# Fitting a nanobody to a DUF1491 family protein

The site on this DUF1491 family protein posed a problem of mixed chemistry. Aromatic and aliphatic side chains lay among aspartates and arginines, spread over helices, strands and loops. A nanobody had to cover the greasy parts without leaving the neighbouring charges stripped of water and short of partners.

Target sequence: MARLTARFWIDAYLARLRTQDIPAFIVTHGDDTAGSVLVKVNQLDGQATVYQRSYNLLDDKQSWAILEQGDEVQVDASIARQRGFDPDIWVVEVEDRQGRHLLDQPGMA

Starting nanobody: QVQLVEYGGGSVQAGGYLRLSCVASGSTYRINTMGWYRQAPGKERELVASIDFGGNTNYADSVKGRFTISRDNAKNTVYLQMNSLKPEDTAVYYCAAVRLSFPPEKYWGQGTQVTVSS

Here is the predicted structure of the unmutated complex.
């Protein structure tokens, strides 16, 4: 596969979470080819964190960084703001009481 | 696709200043990191300065203290203020931007000439 699409990455991510029995689902469907991805981690206690990629021009590498963390209402407001700026964005919600997201594993950025 | 257009290049005497700007247009949602590169004749293109969406900056050692990068996120525009210019700063300056898509996409401008004479 010469280029990885956003849809393919999301499907692979959801499958990986499923192998760990971590519930997850697509909240917002973005552009299949090139849409950016936000990952909301809902700890099911009123707290959430949303992650986005950050790109470093010095080494051409990406990492997952916290965009917003705190009350789920506050996090959802931040996500809504991002959707207002980016009509093609994907939002994936991950539900885990311990806040597991697997985004820090090798090859996930 | 994203198109980047640089403005503000030109000729100036050593010790002078110039301000470059670069406007991104097209599919500009999720433009994250923007930066300026330069390429002098016979040399490789080098990163001069970068700025991420949150305003964090990096500079090449050769321009620290003289150049300042800034951005206007609402306009998808990045600026390079170049003070205390030296003949060694003569180069074509290129704007770059990264759209946070999957995979990320890096875009380049056509370049703008900066010439600093003694």
């Amino acid at each position: 596969m010469a280029r990885l699409t956003a849809r393919f990455w999301i499907d692979a991510y959801l499958a990986r979470l499923r192998t760990q029995d971590i519930p997850a689902f697509i909240v917002t469907h973005g552009d299949d080819t090139a849409g950016s991805v936000l990952v909301k981690v809902n700890q099911l206690d009123g707290q959430a964190t949303v992650y986005q990629r950050s790109y470093n021009l010095l080494d051409d590498k990406q990492s997952w960084a916290i965009l917003e963390q705190g009350d789920e209402v506050q996090v959802d407001a931040s996500i809504a703001r991002q959707r207002g700026f980016d009509p093609d964005i994907w939002v994936v919600e991950v539900e885990d009481r311990q806040g597991r997201h697997l985004l820090d594993q090798p090859g996930m950025a | 696709q994203v198109q980047l257009v640089e403005y503000g290049g030109g000729s100036v005497q050593a010790g002078g200043y110039l301000r470059l700007s670069c406007v991104a247009s097209g599919s500009t949602y999720r433009i994250n990191t923007m930066g300026w590169y330069r390429q002098a004749p016979g040399k490789e293109r080098e990163l001069v300065a970068s700025i991420d969406f949150g305003g964090n900056t990096n500079y090449a050692d050769s321009v620290k203290g003289r150049f300042t990068i800034s951005r206007d996120n609402a306009k998808n525009t990045v600026y390079l203020q170049m003070n205390s210019l030296k003949p060694e700063d003569t180069a074509v300056y290129y704007c770059a931007a990264v759209r946070l898509s999957f995979p990320p996409e890096k875009y380049w401008g056509q370049g703008t000439q900066v010439t600093v004479s003694s």

All structures and outcomes here were computed, and none has experimental support. Numbering is sequential along each chain and follows no antibody scheme. Each round made substitutions in the reference, meaning the best design up to that point, beginning with the starting nanobody.

## Round 1: R30S/P103I

Applied to the reference, R30S/P103I was predicted to be about neutral for binding. In CDR1, R30 had lain against target S36 and formed a salt bridge with target D86. Serine hydrogen-bonded to both, which may have offset the lost charge pair. In CDR3, I103 only grazed target L4, where proline had made no steady contact. Neither substitution was kept.

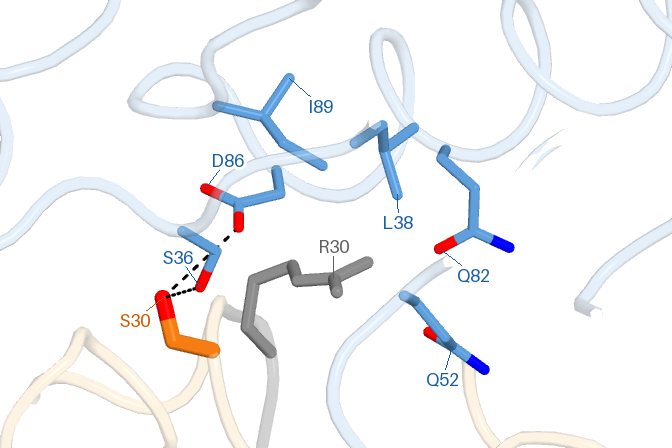
R30S near target S36, Q82 and D86, with the old side chain gray, the new one orange and target residues blue. The close-ups each come from a single predicted structure, whose polar contacts are dashed; the text follows the consensus of the predictions, so the two can differ.

## Round 2: N32H

With N32H, the modelled binder held the target about as firmly as before. N32 in CDR1 had skimmed target R53, S54 and Y55, whereas the larger histidine ring settled against S54. Binder F102 also reached target A34. These additions apparently counted for little, and the reference stood.

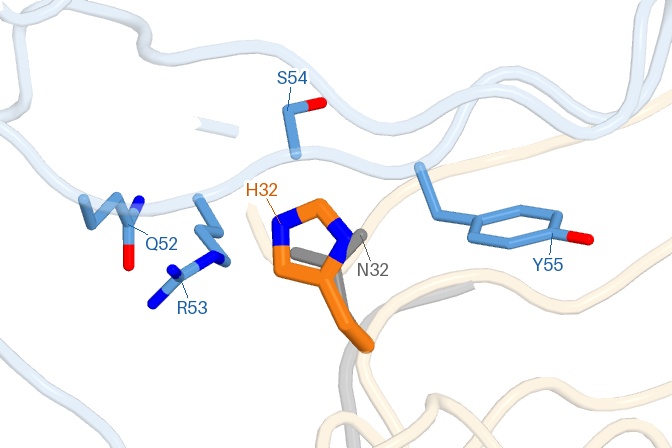
N32H beside target R53, S54 and Y55.

## Round 3: G35N

Introducing G35N decreased the binder's predicted affinity. This CDR1 position only brushed target L57 before and after, but the pose shifted. Binder T33 lost its hydrogen bond to the target Y55 backbone, and binder Y37 and V98 replaced T33 and L47 against target L57. There may have been little room for asparagine where glycine had sat, and it was dropped.

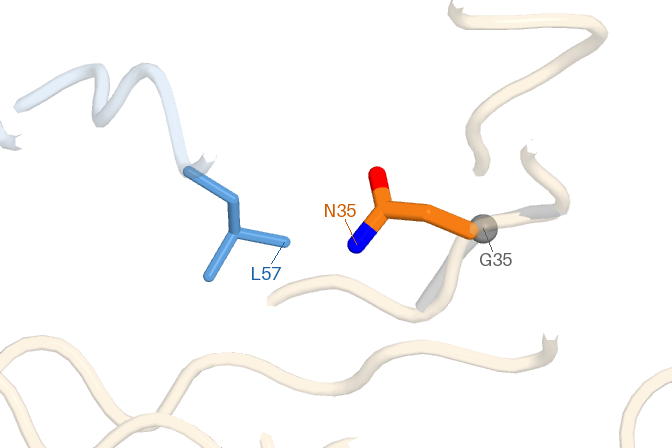
G35N and target L57, with the old binder laid onto the new pose.

## Round 4: F102H

For F102H, predicted binding stayed roughly level. F102 in CDR3 had nestled among target L4, A6, W9 and R53, while the more polar histidine made only glancing contact with target R3 and L4. The contacts did not explain why giving up that hydrophobic packing cost so little. Phenylalanine remained.

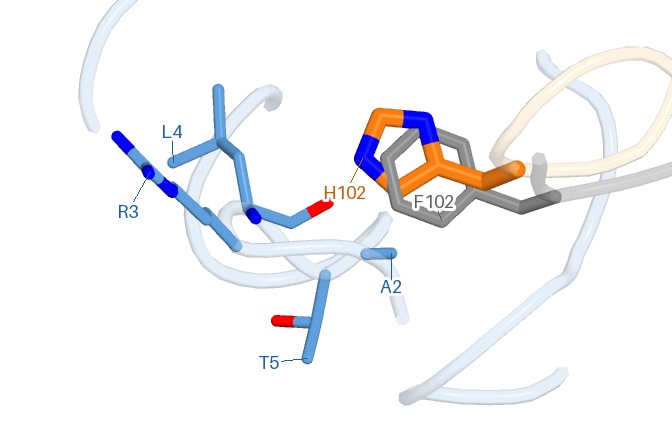
F102H near target R3 and L4, with the old binder laid onto the new pose.

## Round 5: N32W/L100K

Applied to the reference, N32W/L100K disfavored predicted binding. L100 in CDR3 had rested on target R53 and hydrogen-bonded through its backbone to target S36, while N32 had lightly touched the strand carrying R53. The variant could not be placed reliably, so its contacts were unknown. Repulsion between lysine and arginine or crowding by tryptophan were both plausible, and the pair was discarded.

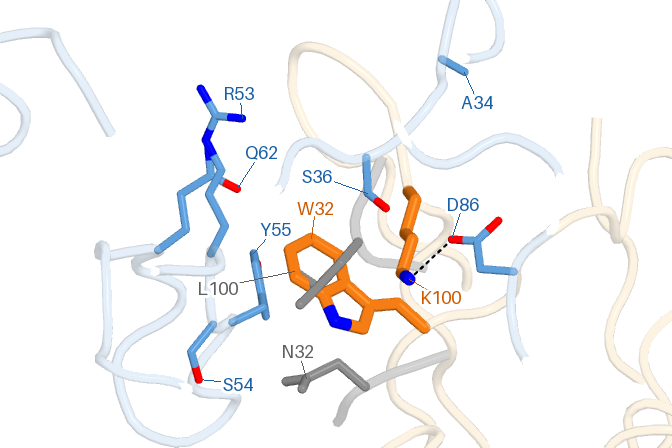
N32W/L100K with target S36, R53, S54 and Y55.

## Round 6: S50D

With S50D, the binder was expected to hold the target about as firmly. Serine and aspartate at this CDR2 position both lay against target L57. A carboxylate offers leucine nothing special, but the short side chain seemed to be accommodated. The reference was unchanged.

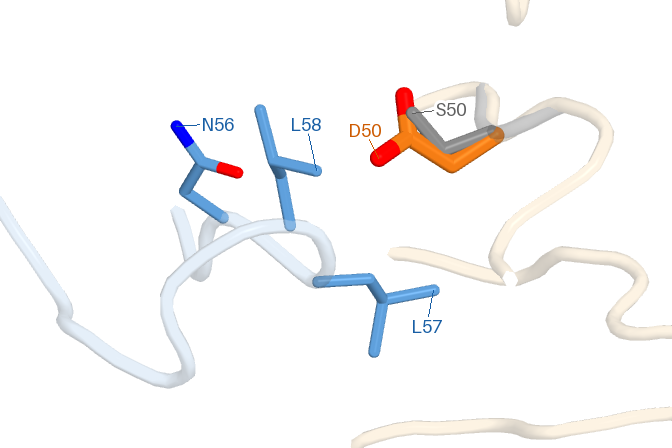
S50D beside target N56, L57 and L58, with the old binder laid onto the new pose.

## Round 7: Y29Q/R30Y/G35S/L100P

Introducing Y29Q/R30Y/G35S/L100P left computed affinity essentially unchanged. In CDR1, Q29 gave up tyrosine's contact with target D86, Y30 traded the salt bridge for packing against target F85 and D86, and S35 had no steady partner. P100 kept the backbone hydrogen bond to target S36 but left target R53.

Binder N32 gained a hydrogen bond to target Q52, and framework Y37 met target L57 and L58. Binder T33 and L47 lost the same contacts as in round 3, so those losses alone probably did not explain that result. Nothing was carried forward.

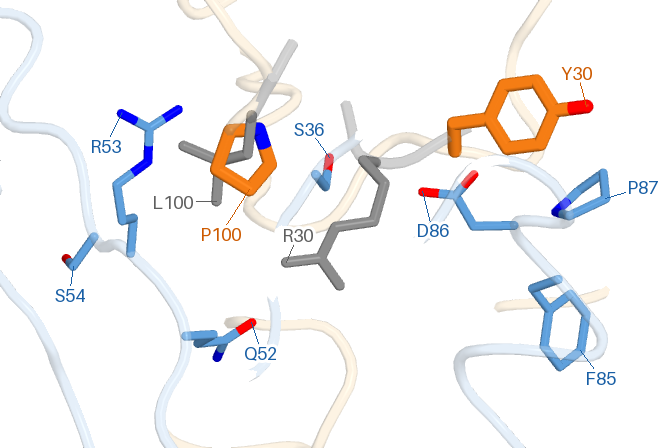
R30Y/L100P among target S36, R53, F85 and D86.

## Round 8: Y29H/K106R

For Y29H/K106R, modelled binding stayed about where it was. H29 had only fleeting contact with target F85, D86 and D88, while R106 in CDR3 preserved lysine's salt bridge to target D60, suggesting that either cation would serve. Binder R30 added a salt bridge to target D88, and the F102 backbone bonded to target R3. The reference stood.

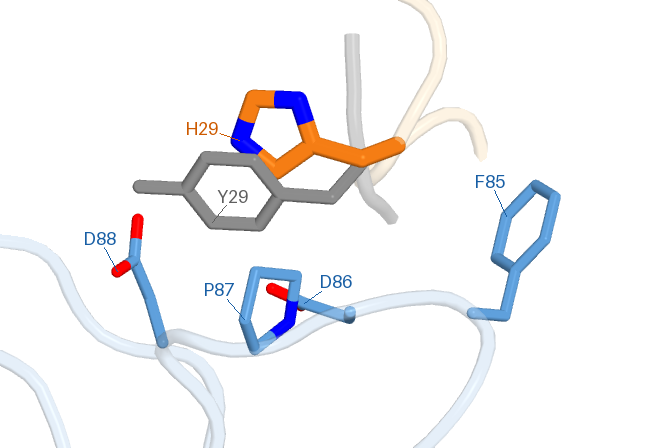
Y29H near target F85, D86 and D88.

## Round 9: K106D

Applied to the reference, K106D strongly disfavored predicted binding. Lysine had paired with target D60, and with aspartate there was no dependable placement of the binder. The likely cause was an attraction turned into repulsion between two carboxylates. Because the substitution came alone, the loss could be assigned to this position, and lysine stayed.

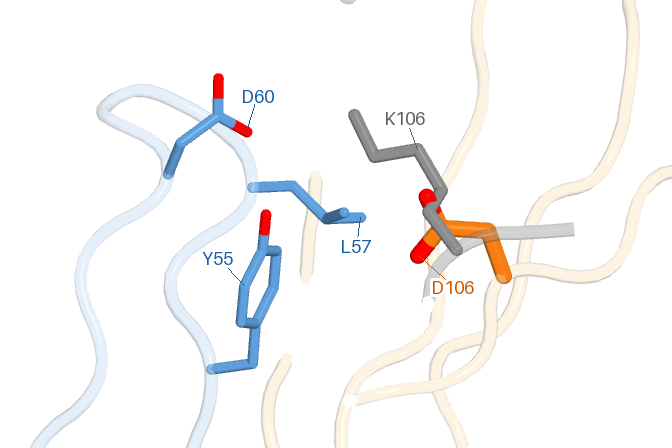
K106D with target Y55, L57 and D60.

## Round 10: T33L/V98W

With T33L/V98W, the binder was predicted to hold the target less firmly. T33 in CDR1 had hydrogen-bonded to the target Y55 backbone and touched target L57, and V98 in CDR3 had leaned on that same tyrosine. No trustworthy pose emerged. Two larger side chains may have crowded this patch, though their effects could not be separated. Both were dropped.

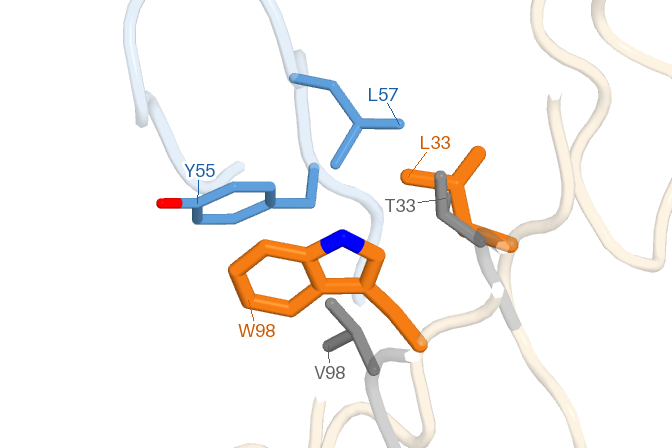
T33L/V98W beside target Y55 and L57.

## Round 11: N32L/G35K/S101G/P103A

Introducing N32L/G35K/S101G/P103A lowered predicted affinity. The original residues had made marginal contacts at most, including binder S101 with target A34, and the new complex was too uncertain to read. A long lysine at position 35 fitted the idea of limited room there, but glycine and alanine could also have loosened CDR3. The set was discarded.

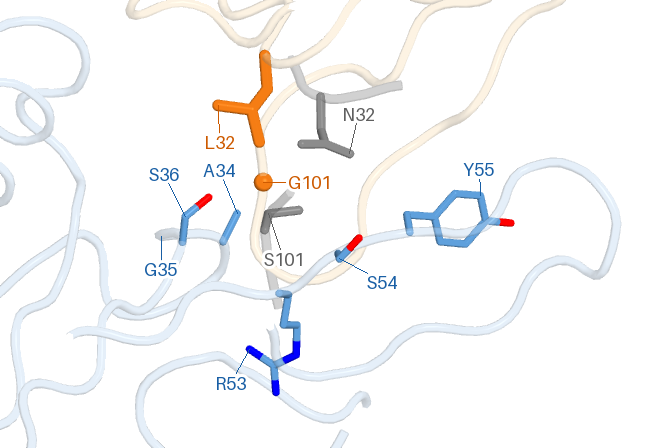
S101G/N32L with target A34, S36, R53 and Y55.

## Round 12: N32H/N58M/P103W/P104S

For N32H/N58M/P103W/P104S, predicted binding went up. H32 again settled on target S54, and M58 in CDR2 turned a glancing contact with target L58 into hydrophobic packing. W103, replacing a proline with no steady partner, lay against target R3 and L4 and hydrogen-bonded to the L4 backbone. S104 kept proline's contact with target Y55 and bonded to target Q62 through both side chain and backbone, using polar groups where proline had offered only packing.

Binder F102 also gained a main-chain hydrogen bond with target A34. N32H alone had been neutral, but no single substitution could be credited. All four entered the new reference.

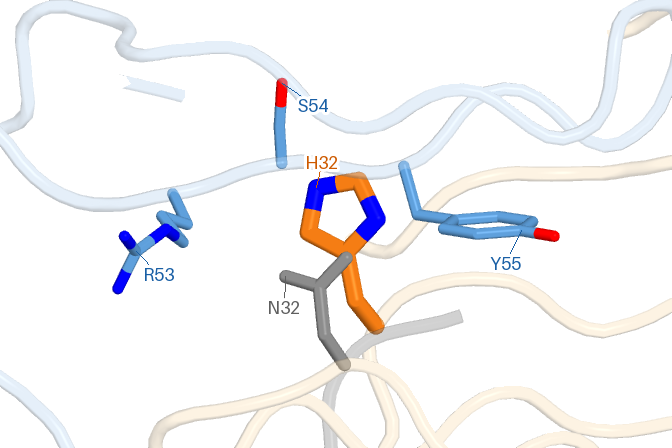
N32H alongside target R53, S54 and Y55.

## Round 13: S101T

Applied to this reference, S101T favored predicted binding. Serine and threonine both merely skirted target A34 and S36, so the contacts did not account for the gain. The branched side chain may have restricted CDR3 to a useful shape. T101 was carried forward.

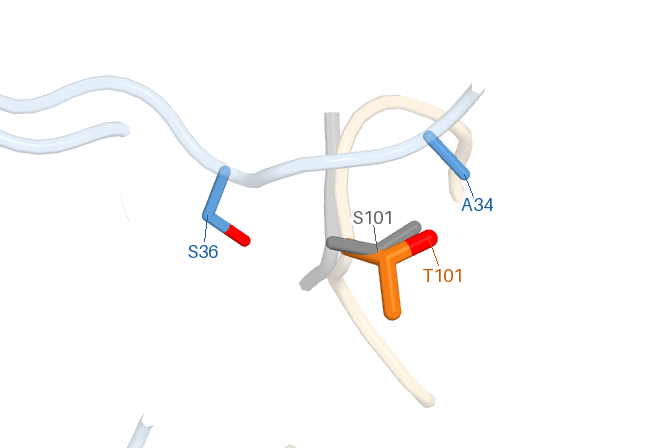
S101T near target A34 and S36.

## Round 14: R30A/S50M

With R30A/S50M, the modelled binder held the target far less firmly. Alanine lost arginine's hydrogen bond to target S36 and salt bridge to target D86, while M50 extended serine's contact with target L57 to target N56. Unlike serine and tyrosine earlier, alanine left position 30 with no hold on D86. That was a plausible cause, although methionine's bulk could have contributed. Neither was kept.

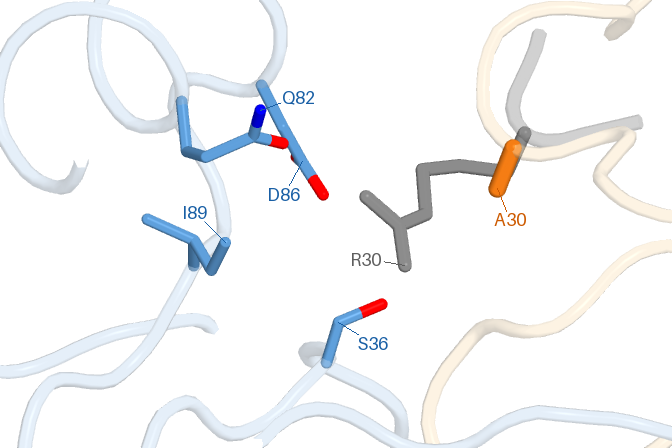
R30A with target S36, Q82 and D86.

## Round 15: N56S/W103P

Introducing N56S/W103P increased computed affinity. Binder position 56, in CDR2, had no steady target contact in either form. The restored proline touched target M1, giving up tryptophan's contacts with target R3, T33 and A34 and its bond to the L4 backbone.

Binder Y29 now engaged target D31 and A34, while binder R30, M58 and F102 lost interactions with target S36, L58 and L4, respectively. The gain may have reflected a resettling of the loops, with neither substitution isolated. Both joined the reference.

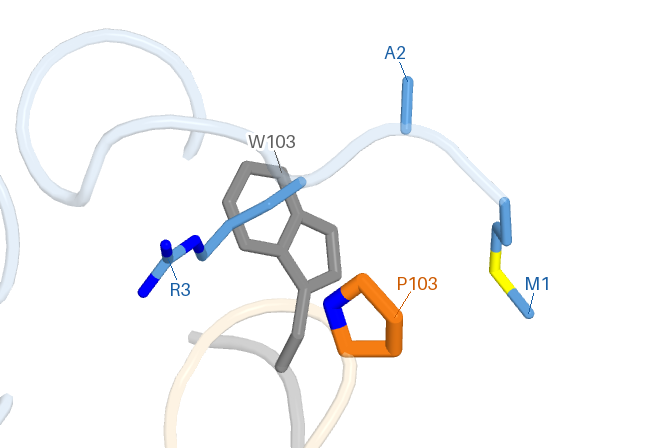
W103P near target M1, A2 and R3, with the old binder laid onto the new pose.

## Round 16: F53L/P103L

For F53L/P103L, predicted binding fell sharply. F53 in CDR2 had made an aromatic contact with target F85 that leucine did not maintain. L103 left target M1 and only grazed target L4. Binder Y29 lost target D31 and A34, despite new contacts for binder F102. Loss of the aromatic ring, of proline's rigidity, or of both could have been responsible. The reference stood.

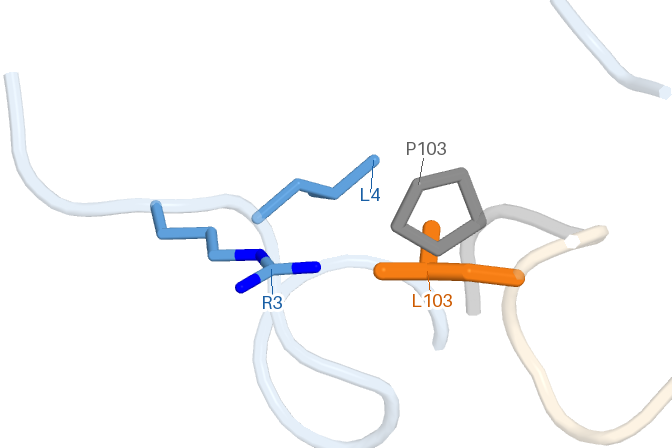
P103L near target R3 and L4, with the old binder laid onto the new pose.

## Round 17: Y29R/R30E

Applied to the reference, Y29R/R30E was computed to disfavor binding. R29 exchanged tyrosine's contacts with target D31 and A34 for a salt bridge to target D88. E30 lost arginine's bonds to target Q82 and D86 and lay along target A34 to S36, with its charge near D86 and D88. Repulsion there may have outweighed the new ion pair. Both were dropped.

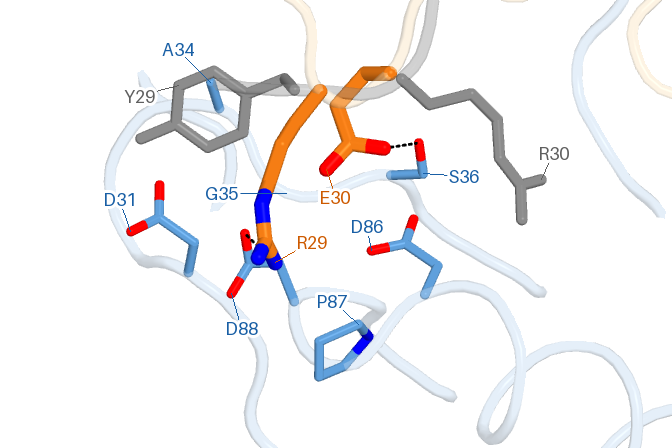
R30E/Y29R among target D31, A34, D86 and D88.

## Round 18: R30N/H32I/P103V/E105D

With R30N/H32I/P103V/E105D, the binder was predicted to hold the target much less firmly. N30 hydrogen-bonded to target A34 and S36 but abandoned target D86, and the shorter D105 in CDR3 lost glutamate's salt bridge to target R3. I32 sat more closely against target S54 and Y55, whereas V103 lost target M1 and binder Y29 left target D31. Losing two salt bridges probably mattered, though the blame could not be divided. None was retained.

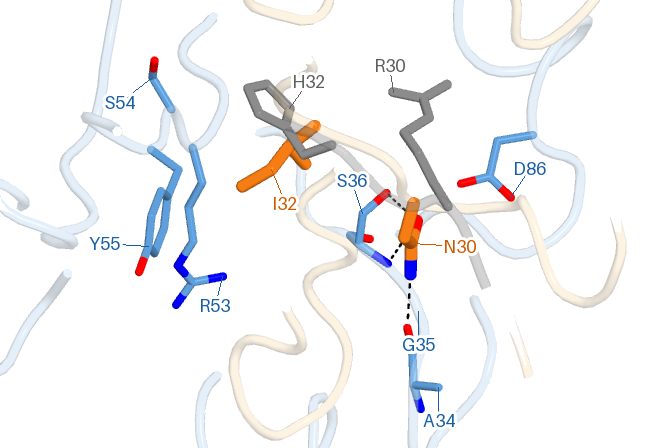
R30N/H32I with target A34, S36, S54, Y55 and D86.

## The final design and what the target wants

The best design came from round 15. It carried N32H/N56S/N58M/S101T/P104S, had a confidently modelled interface, and was predicted to bind far better than the start.

Final nanobody: QVQLVEYGGGSVQAGGYLRLSCVASGSTYRIHTMGWYRQAPGKERELVASIDFGGSTMYADSVKGRFTISRDNAKNTVYLQMNSLKPEDTAVYYCAAVRLTFPSEKYWGQGTQVTVSS

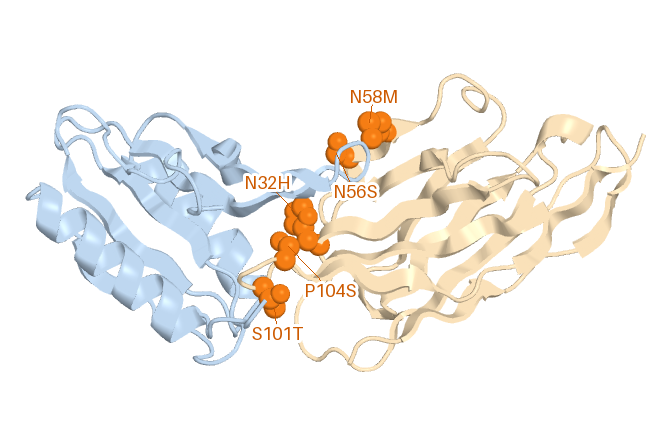
The whole final complex, with the target pale blue, the binder pale orange and side chains that differ from the start as orange spheres.

The predictions favored hydrophobic packing supported by matched charges. Binder T33, Y37, L47 and S50 surrounded target L57, binder V98 met target Y55, and binder F53 met target F85. Binder F102 lay against target A6, W9, V37 and R53, although histidine had been tolerated in the starting design.

The clearest charge preference was for a cation at binder position 106, opposite target D60. Binder E105 paired with target R3, and binder R30 with target D86. Designs that replaced R30 held their ground only when the new residue still reached D86.

In CDR3, the predictions favored threonine at 101 and, as parts of combinations, proline at 103 and a small hydrogen-bonding serine at 104, facing target R53 and Q62. They argued against aspartate at binder position 106 and asparagine at 35. With less certainty, since the substitutions came together, they also disfavored an acid at 30, added bulk at 33 and 98, and loss of the aromatic ring at 53.